Interviewer: One glutamate on the target, the response regulator TmoT, lies within reach of all three binding loops of the starting nanobody. Here are the sequences, each numbered sequentially rather than by an antibody scheme.

Target: MSEEIDIEIVDDDESLCRALARLLRAAGYRNIHQSNSAEDFLLAAGRRNPSLLILDVRLPGMSGIDLLEHLRSTGSRIPVVLISSHDEELRRARDMHYDPVAFLSKPFEERDLLSVIHSINP

Starting nanobody: QVQLVESGGGLVQPGRSLRLSCAASGYISIFHGRAWYRQAPGKQRELVASIYSSGYTNYADSVKGRFTISRDNGKNTVYLQMNSLKPEDTAVYYCNVLALDYWGQGTQVTVSS

Structure prediction before any mutation:
Amino acid sequence: MSEEIDIEIVDDDESLCRALARLLRAAGYRNIHQSNSAEDFLLAAGRRNPSLLILDVRLPGMSGIDLLEHLRSTGSRIPVVLISSHDEELRRARDMHYDPVAFLSKPFEERDLLSVIHSINP
Amino acid sequence: QVQLVESGGGLVQPGRSLRLSCAASGYISIFHGRAWYRQAPGKQRELVASIYSSGYTNYADSVKGRFTISRDNGKNTVYLQMNSLKPEDTAVYYCNVLALDYWGQGTQVTVSS
Repeated sequence: MSEEIDIEIVDDDESLCRALARLLRAAGYRNIHQSNSAEDFLLAAGRRNPSLLILDVRLPGMSGIDLLEHLRSTGSRIPVVLISSHDEELRRARDMHYDPVAFLSKPFEERDLLSVIHSINP
Repeated sequence: QVQLVESGGGLVQPGRSLRLSCAASGYISIFHGRAWYRQAPGKQRELVASIYSSGYTNYADSVKGRFTISRDNGKNTVYLQMNSLKPEDTAVYYCNVLALDYWGQGTQVTVSS
């Protein structure tokens, strides 16, 4: 059952974070947390220990690709859904092989987000 | 298949500078982040500085303001400029490709009066 997993959304756009959280809650996910930067996420990560990360590439400071790279370098295998409106960024991230990672182009439909989550969260 | 070659270490007096280099070859994307670690005798290896794929940098508190990490993607090389060296900086310095468990042989830096 999907509602038991902890999902963390990392995006500096608070309005988008709220919209994503509402969408995920409507789909049955109950444990949803938000961070507005990669640095804020890293400060909180030990306490929350999320099981899935929804991560925007473009963040102030440390980018979403930088955060993913950092996580893999410290041994974290948290599944990541990497979101970008720039397909070039997603292609570059794919070639770096920081699995488990899935990619989602903006703009996207609700079903596309849910499908991607289902594909990387066994 | 990945080769990392460190250079630039040596013996220097406190307050002096050194520049370390790490050239990478083999099947490494130039977009992978890089890091410098160091290990002093009897201590665990510690992160000194990292430069991520975007160019974002991070430093250990003990070296902030004194050390600068940089990269030259055309040469697939990362550098560590070490200024105002202290005896506490004495260690073997290793470069690493972030998220990959591959290490060079290291280069000794000794800061001694």

What surrounds that glutamate?

Designer: It is the target's Glu69, in a helical stretch with Asp66, His70 and Ser73. The site also takes in Arg92, Met96 and Tyr98. Every structure and binding effect here is a model's prediction, presumably a reasonable guess, but never a measurement.

Interviewer: With the starting design as the reference, what does the binder mutation Gly33 to Asn do in CDR1?

Designer: The mutant is predicted to bind far worse. Gly33 hydrogen-bonds through its backbone to the target's Glu69, and with Asn the model cannot place the nanobody reliably. That close approach may leave no room for a side chain.

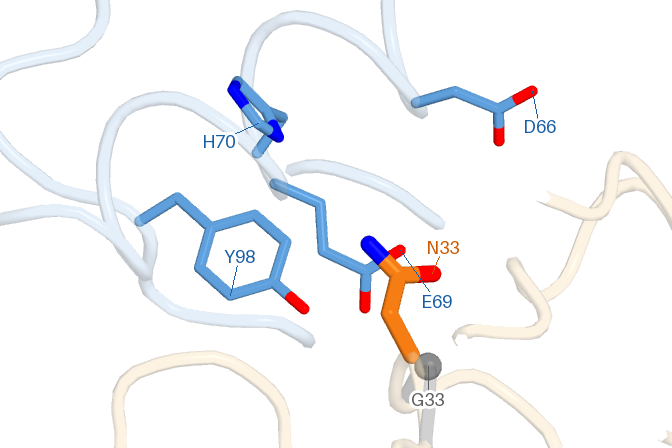
Gly33 to Asn overlaid on the reference pose near Asp66, Glu69, His70 and Tyr98, with the old residue gray, the new orange and the target blue. These views use one predicted model apiece and draw its polar contacts as dashes; the text follows the consensus of the predictions, so the two can differ.

Interviewer: And next door, His32 to Asn?

Designer: That is computed to be favorable, and becomes the reference. His32 rests against the target's Met96 and Tyr98, while Asn only grazes Glu69. The pose shifts too, and these contacts alone don't explain the gain.

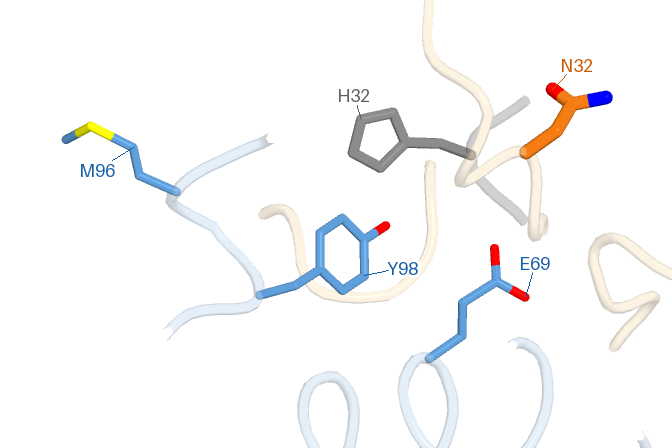
His32 to Asn, with the target's Glu69, Met96 and Tyr98.

Interviewer: What about Leu100 to Arg in CDR3?

Designer: It is expected to hurt, so Leu stays. Leu brushes the target's His97 and Tyr98, whereas Arg lies against Tyr98 and hydrogen-bonds to the Met96 backbone. Those added contacts don't account for the loss, though partly burying a charge might.

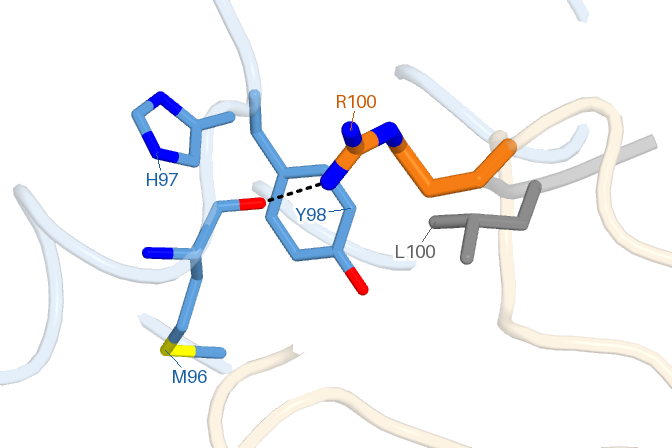
Leu100 to Arg, with the target's Met96, His97 and Tyr98.

Interviewer: Back in CDR1, Phe31 to Asp?

Designer: This mutant is predicted to bind better and takes over as the reference. In the shifted pose, Phe sits against the target's Ile65, Leu68 and Tyr98. Asp instead meets Met96 and forms a salt bridge with Arg92, a charge pairing that probably outweighs the lost hydrophobic contact.

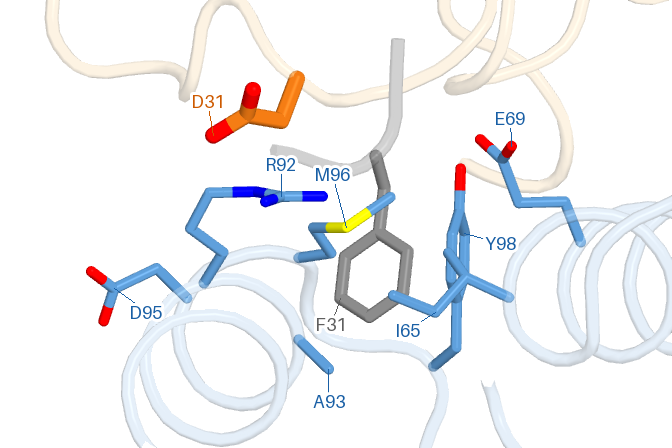
Phe31 to Asp, with target residues including Ile65, Arg92, Met96 and Tyr98.

Interviewer: How does Gly33 to Glu fare?

Designer: It is computed to be strongly unfavorable. Glycine's backbone bond to Glu69 gives way to an uncertain pose. Crowding is plausible, perhaps compounded by bringing two acids together.

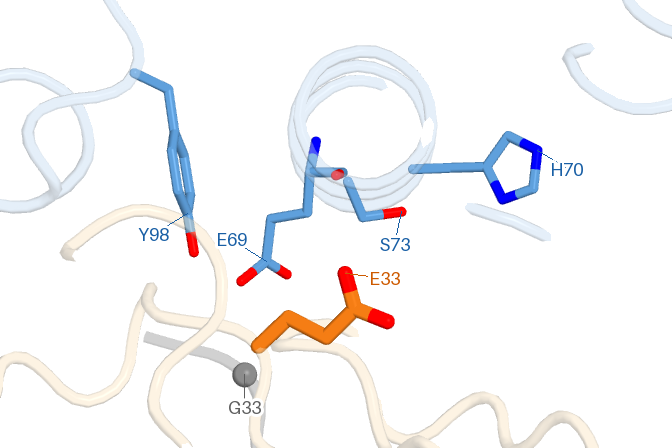
Gly33 to Glu overlaid on the reference pose, with the target's Glu69, His70, Ser73 and Tyr98.

Interviewer: And Gly33 to His?

Designer: Much worse binding is predicted, again with no dependable placement. His is largely neutral, so charge repulsion is unlikely to be the common cause. Lack of space beside Glu69 fits better.

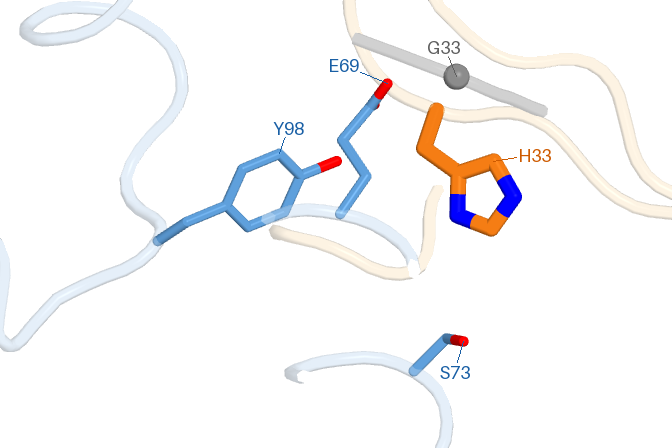
Gly33 to His overlaid on the reference pose, with the target's Glu69, Ser73 and Tyr98.

Interviewer: What happens with Ile30 to Val?

Designer: Predicted binding is about the same, and the reference keeps Ile. Neither side chain makes lasting contact with the target, which may be why trimming a carbon matters so little.

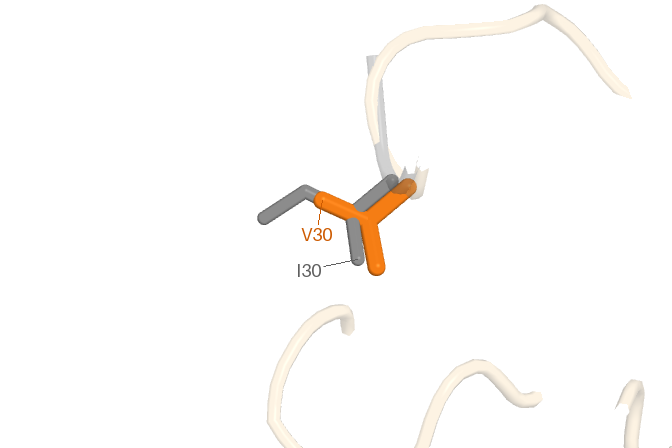
Ile30 to Val, with no target residue close enough to draw.

Interviewer: And Asn32 to Gln?

Designer: That is expected to hurt, so Asn remains. In the current reference, Asn32 touches the target's Met96 and hydrogen-bonds to its backbone and to Tyr98. Gln retains only Tyr98 as a partner, and the binder's Asp31 loses Met96 too. The same amide on a longer arm seems to fit less well.

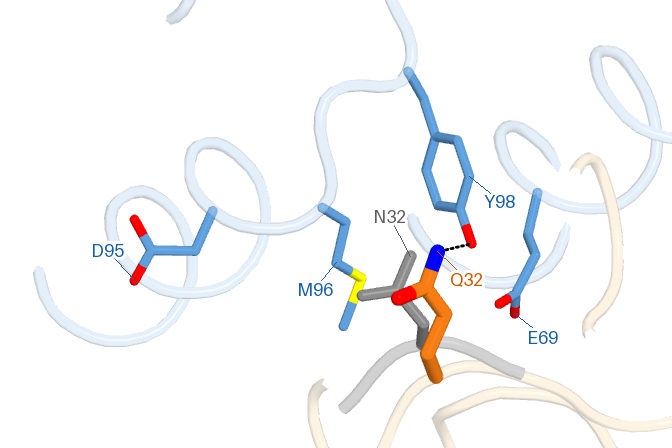
Asn32 to Gln, with the target's Glu69, Asp95, Met96 and Tyr98.

Interviewer: What about Ser29 to Asn in CDR1 together with Ser53 to Tyr in CDR2?

Designer: The pair is predicted to bind far better, and both mutations enter the reference. Ser29 only skims the target's Asp95, while Asn hydrogen-bonds to its backbone. Tyr53 keeps serine's backbone bonds to Asp66 and Glu69, lays its ring against Ile65, Arg92 and Met96, and hydrogen-bonds to Arg92. The binder's Tyr56 also gains contact with Gly61. Tyrosine seems suited to this part-greasy, part-polar patch, but the credit can't be divided between the two mutations.

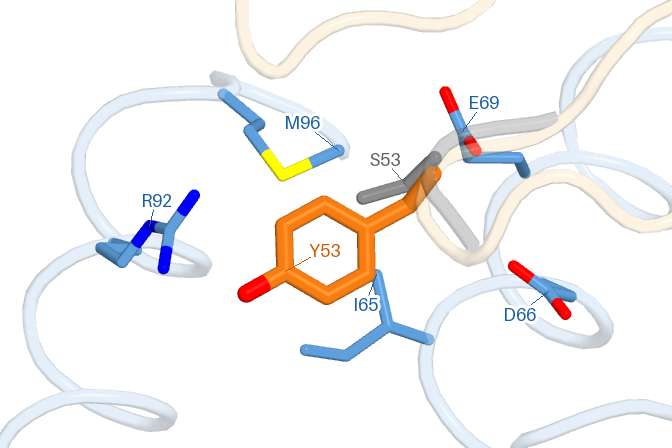
Ser53 to Tyr, with the target's Ile65, Asp66, Glu69, Arg92 and Met96.

Interviewer: Suppose Asp31 to Phe is combined with Gly33 to Arg?

Designer: The combination is computed to be highly unfavorable, and both are dropped. The reference has the salt bridge to Arg92 and the backbone bond to Glu69, while the mutant has no trustworthy pose. Earlier results make the glycine replacement a likely culprit, but neither mutation is isolated here.

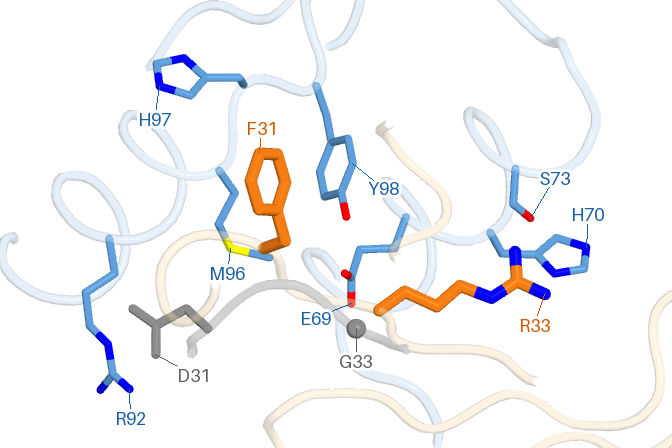
Asp31 to Phe and Gly33 to Arg overlaid on the reference pose, with target residues including Glu69, Arg92 and Met96.

Interviewer: And Gly33 to Tyr alone?

Designer: It is expected to hurt badly, with no convincing docking. Amide, acidic and aromatic replacements now share that outcome, suggesting that the backbone's approach to Glu69 needs glycine's small size or flexibility.

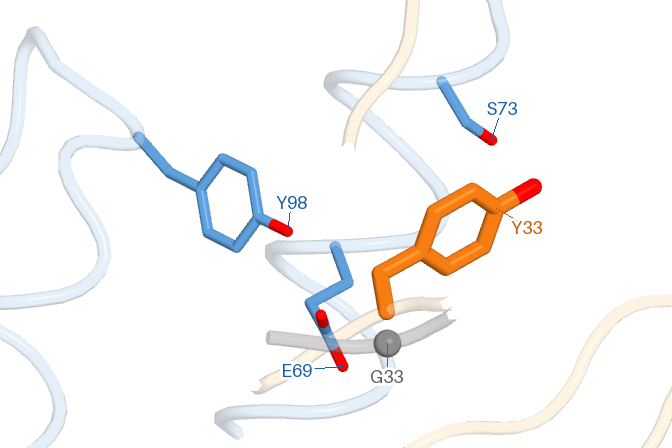
Gly33 to Tyr overlaid on the reference pose, with the target's Glu69, Ser73 and Tyr98.

Interviewer: What does Asp31 to Thr do?

Designer: The mutant is predicted to bind worse, so Asp stays. Neutral Thr gives up the salt bridge and makes only glancing contact with the target's Arg92 and Met96. The hydrogen bonds from Asn29 to Asp95 and from Tyr53 to Arg92 also disappear, so Asp may help organize its neighbors.

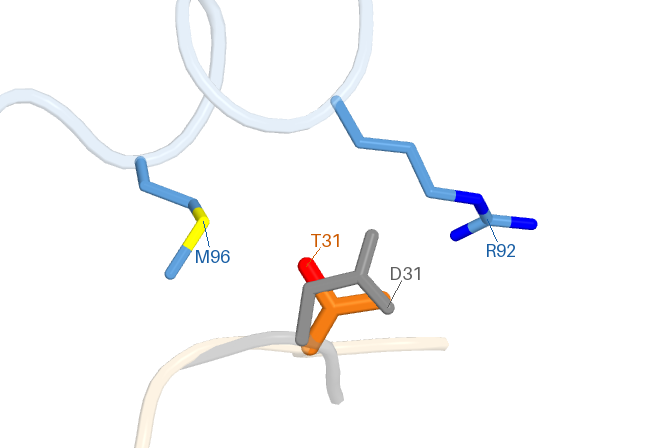
Asp31 to Thr, with the target's Arg92 and Met96.

Interviewer: And Asn29 to Thr?

Designer: That is computed to be very unfavorable, and Asn is kept. Thr loses the bond to the target's Asp95 backbone and finds no steady partner. The binder's Asp31 and Asn32 both lose Met96, although Tyr52 picks up Glu69. Asn's longer reach may pin this stretch of CDR1 in place.

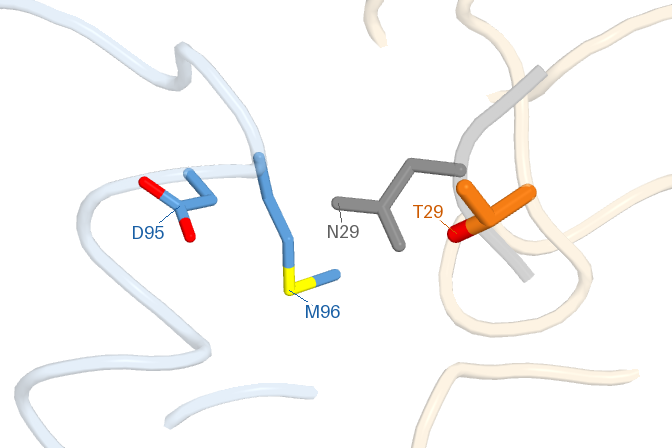
Asn29 to Thr, with the target's Asp95 and Met96.

Interviewer: In CDR2, how about Tyr56 to Pro?

Designer: Far worse binding is predicted, leaving the reference unchanged. Tyr56 hydrogen-bonds to the target's Glu39 and covers Gly61 and Met62, while with Pro the pose is unresolved. Proline removes both ring and hydroxyl and restricts the backbone, and any of these could be responsible.

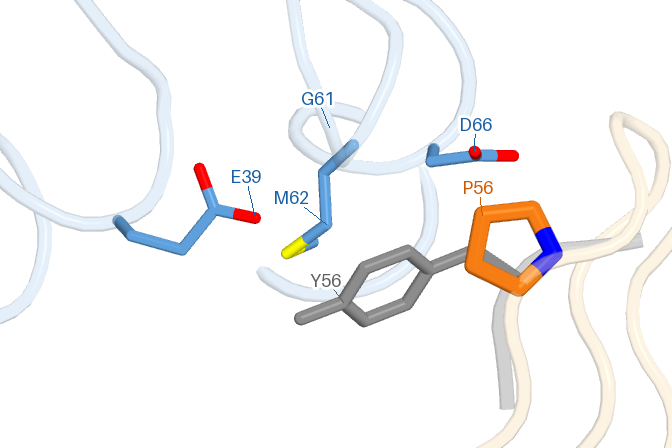
Tyr56 to Pro, with the target's Glu39, Gly61, Met62 and Asp66.

Interviewer: And in CDR3, Leu98 to Ser?

Designer: It is expected to hurt, so Leu is retained. Ser preserves the backbone hydrogen bond to the target's Tyr98 but loses leucine's contact with Glu69 and Ser73. The binder's Tyr52 gains Glu69, apparently without making up for the missing bulk.

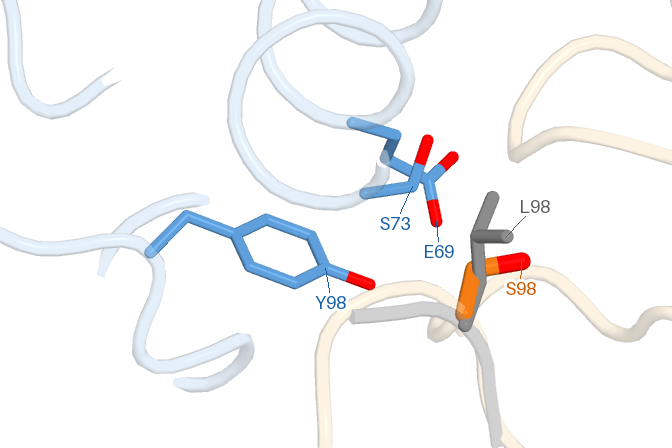
Leu98 to Ser, with the target's Glu69, Ser73 and Tyr98.

Interviewer: What about Tyr53 to Trp with Ser54 to Leu?

Designer: Together they are computed to be strongly unfavorable, and neither is kept. In the reference, Tyr53 bonds to the target's Arg92, and Ser54 bonds to Asp66 through both backbone and side chain. The mutant cannot be placed with confidence. Both replacements add bulk and remove a hydroxyl, so either could be the cause.

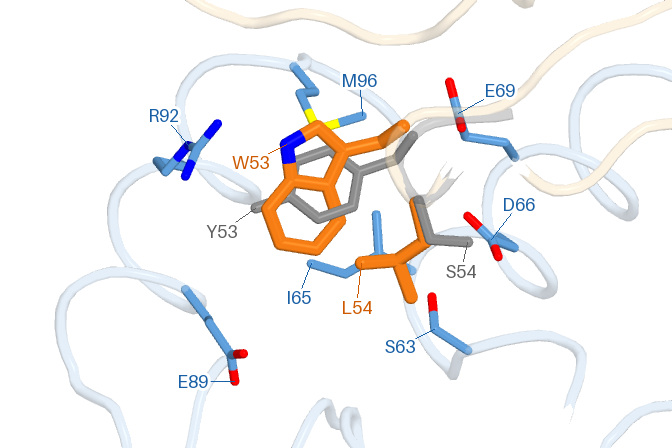
Tyr53 to Trp and Ser54 to Leu overlaid on the reference pose, with target residues including Ile65, Asp66, Arg92 and Met96.

Interviewer: Which design comes out best overall?

Designer: The one carrying Ser29 to Asn, Phe31 to Asp, His32 to Asn and Ser53 to Tyr. It is predicted to bind far better than the start, with a confidently modelled interface.

Final nanobody: QVQLVESGGGLVQPGRSLRLSCAASGYINIDNGRAWYRQAPGKQRELVASIYYSGYTNYADSVKGRFTISRDNGKNTVYLQMNSLKPEDTAVYYCNVLALDYWGQGTQVTVSS

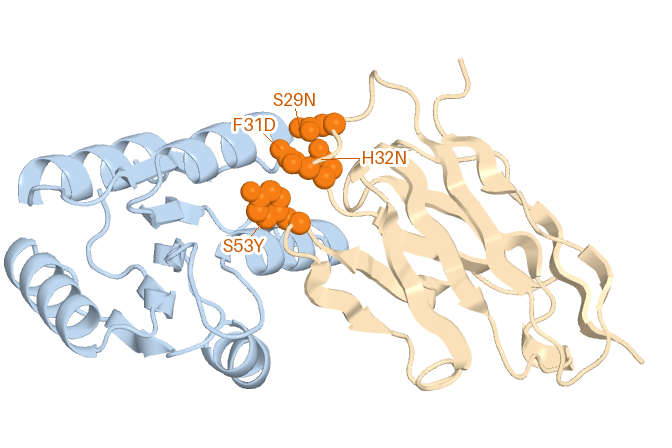
The final complex, with the target pale blue, the binder pale orange and side chains that differ from the start as orange spheres.

Interviewer: So what does this target want from a binder?

Designer: In CDR1, the predictions favor short polar side chains: Asn29 and Asn32 for the target's backbone at Asp95 and Met96, and acidic Asp31 for Arg92. They favor glycine at 33, against Glu69.

In CDR2, the favored design has Tyr53 across Ile65, Arg92 and Met96, a small hydroxyl at 54 for Asp66, and Tyr56 reaching Glu39. Tyr52 bonds to His70, though it is never varied. In CDR3, the predictions prefer leucine's bulk at 98, beside Glu69 and Ser73, and at 100, beside the target's Tyr98.

They argue against bulk at 33, Thr at 29, losing the charge at 31, a longer amide at 32, Pro at 56, Arg at 100, and enlarging 53 and 54 together.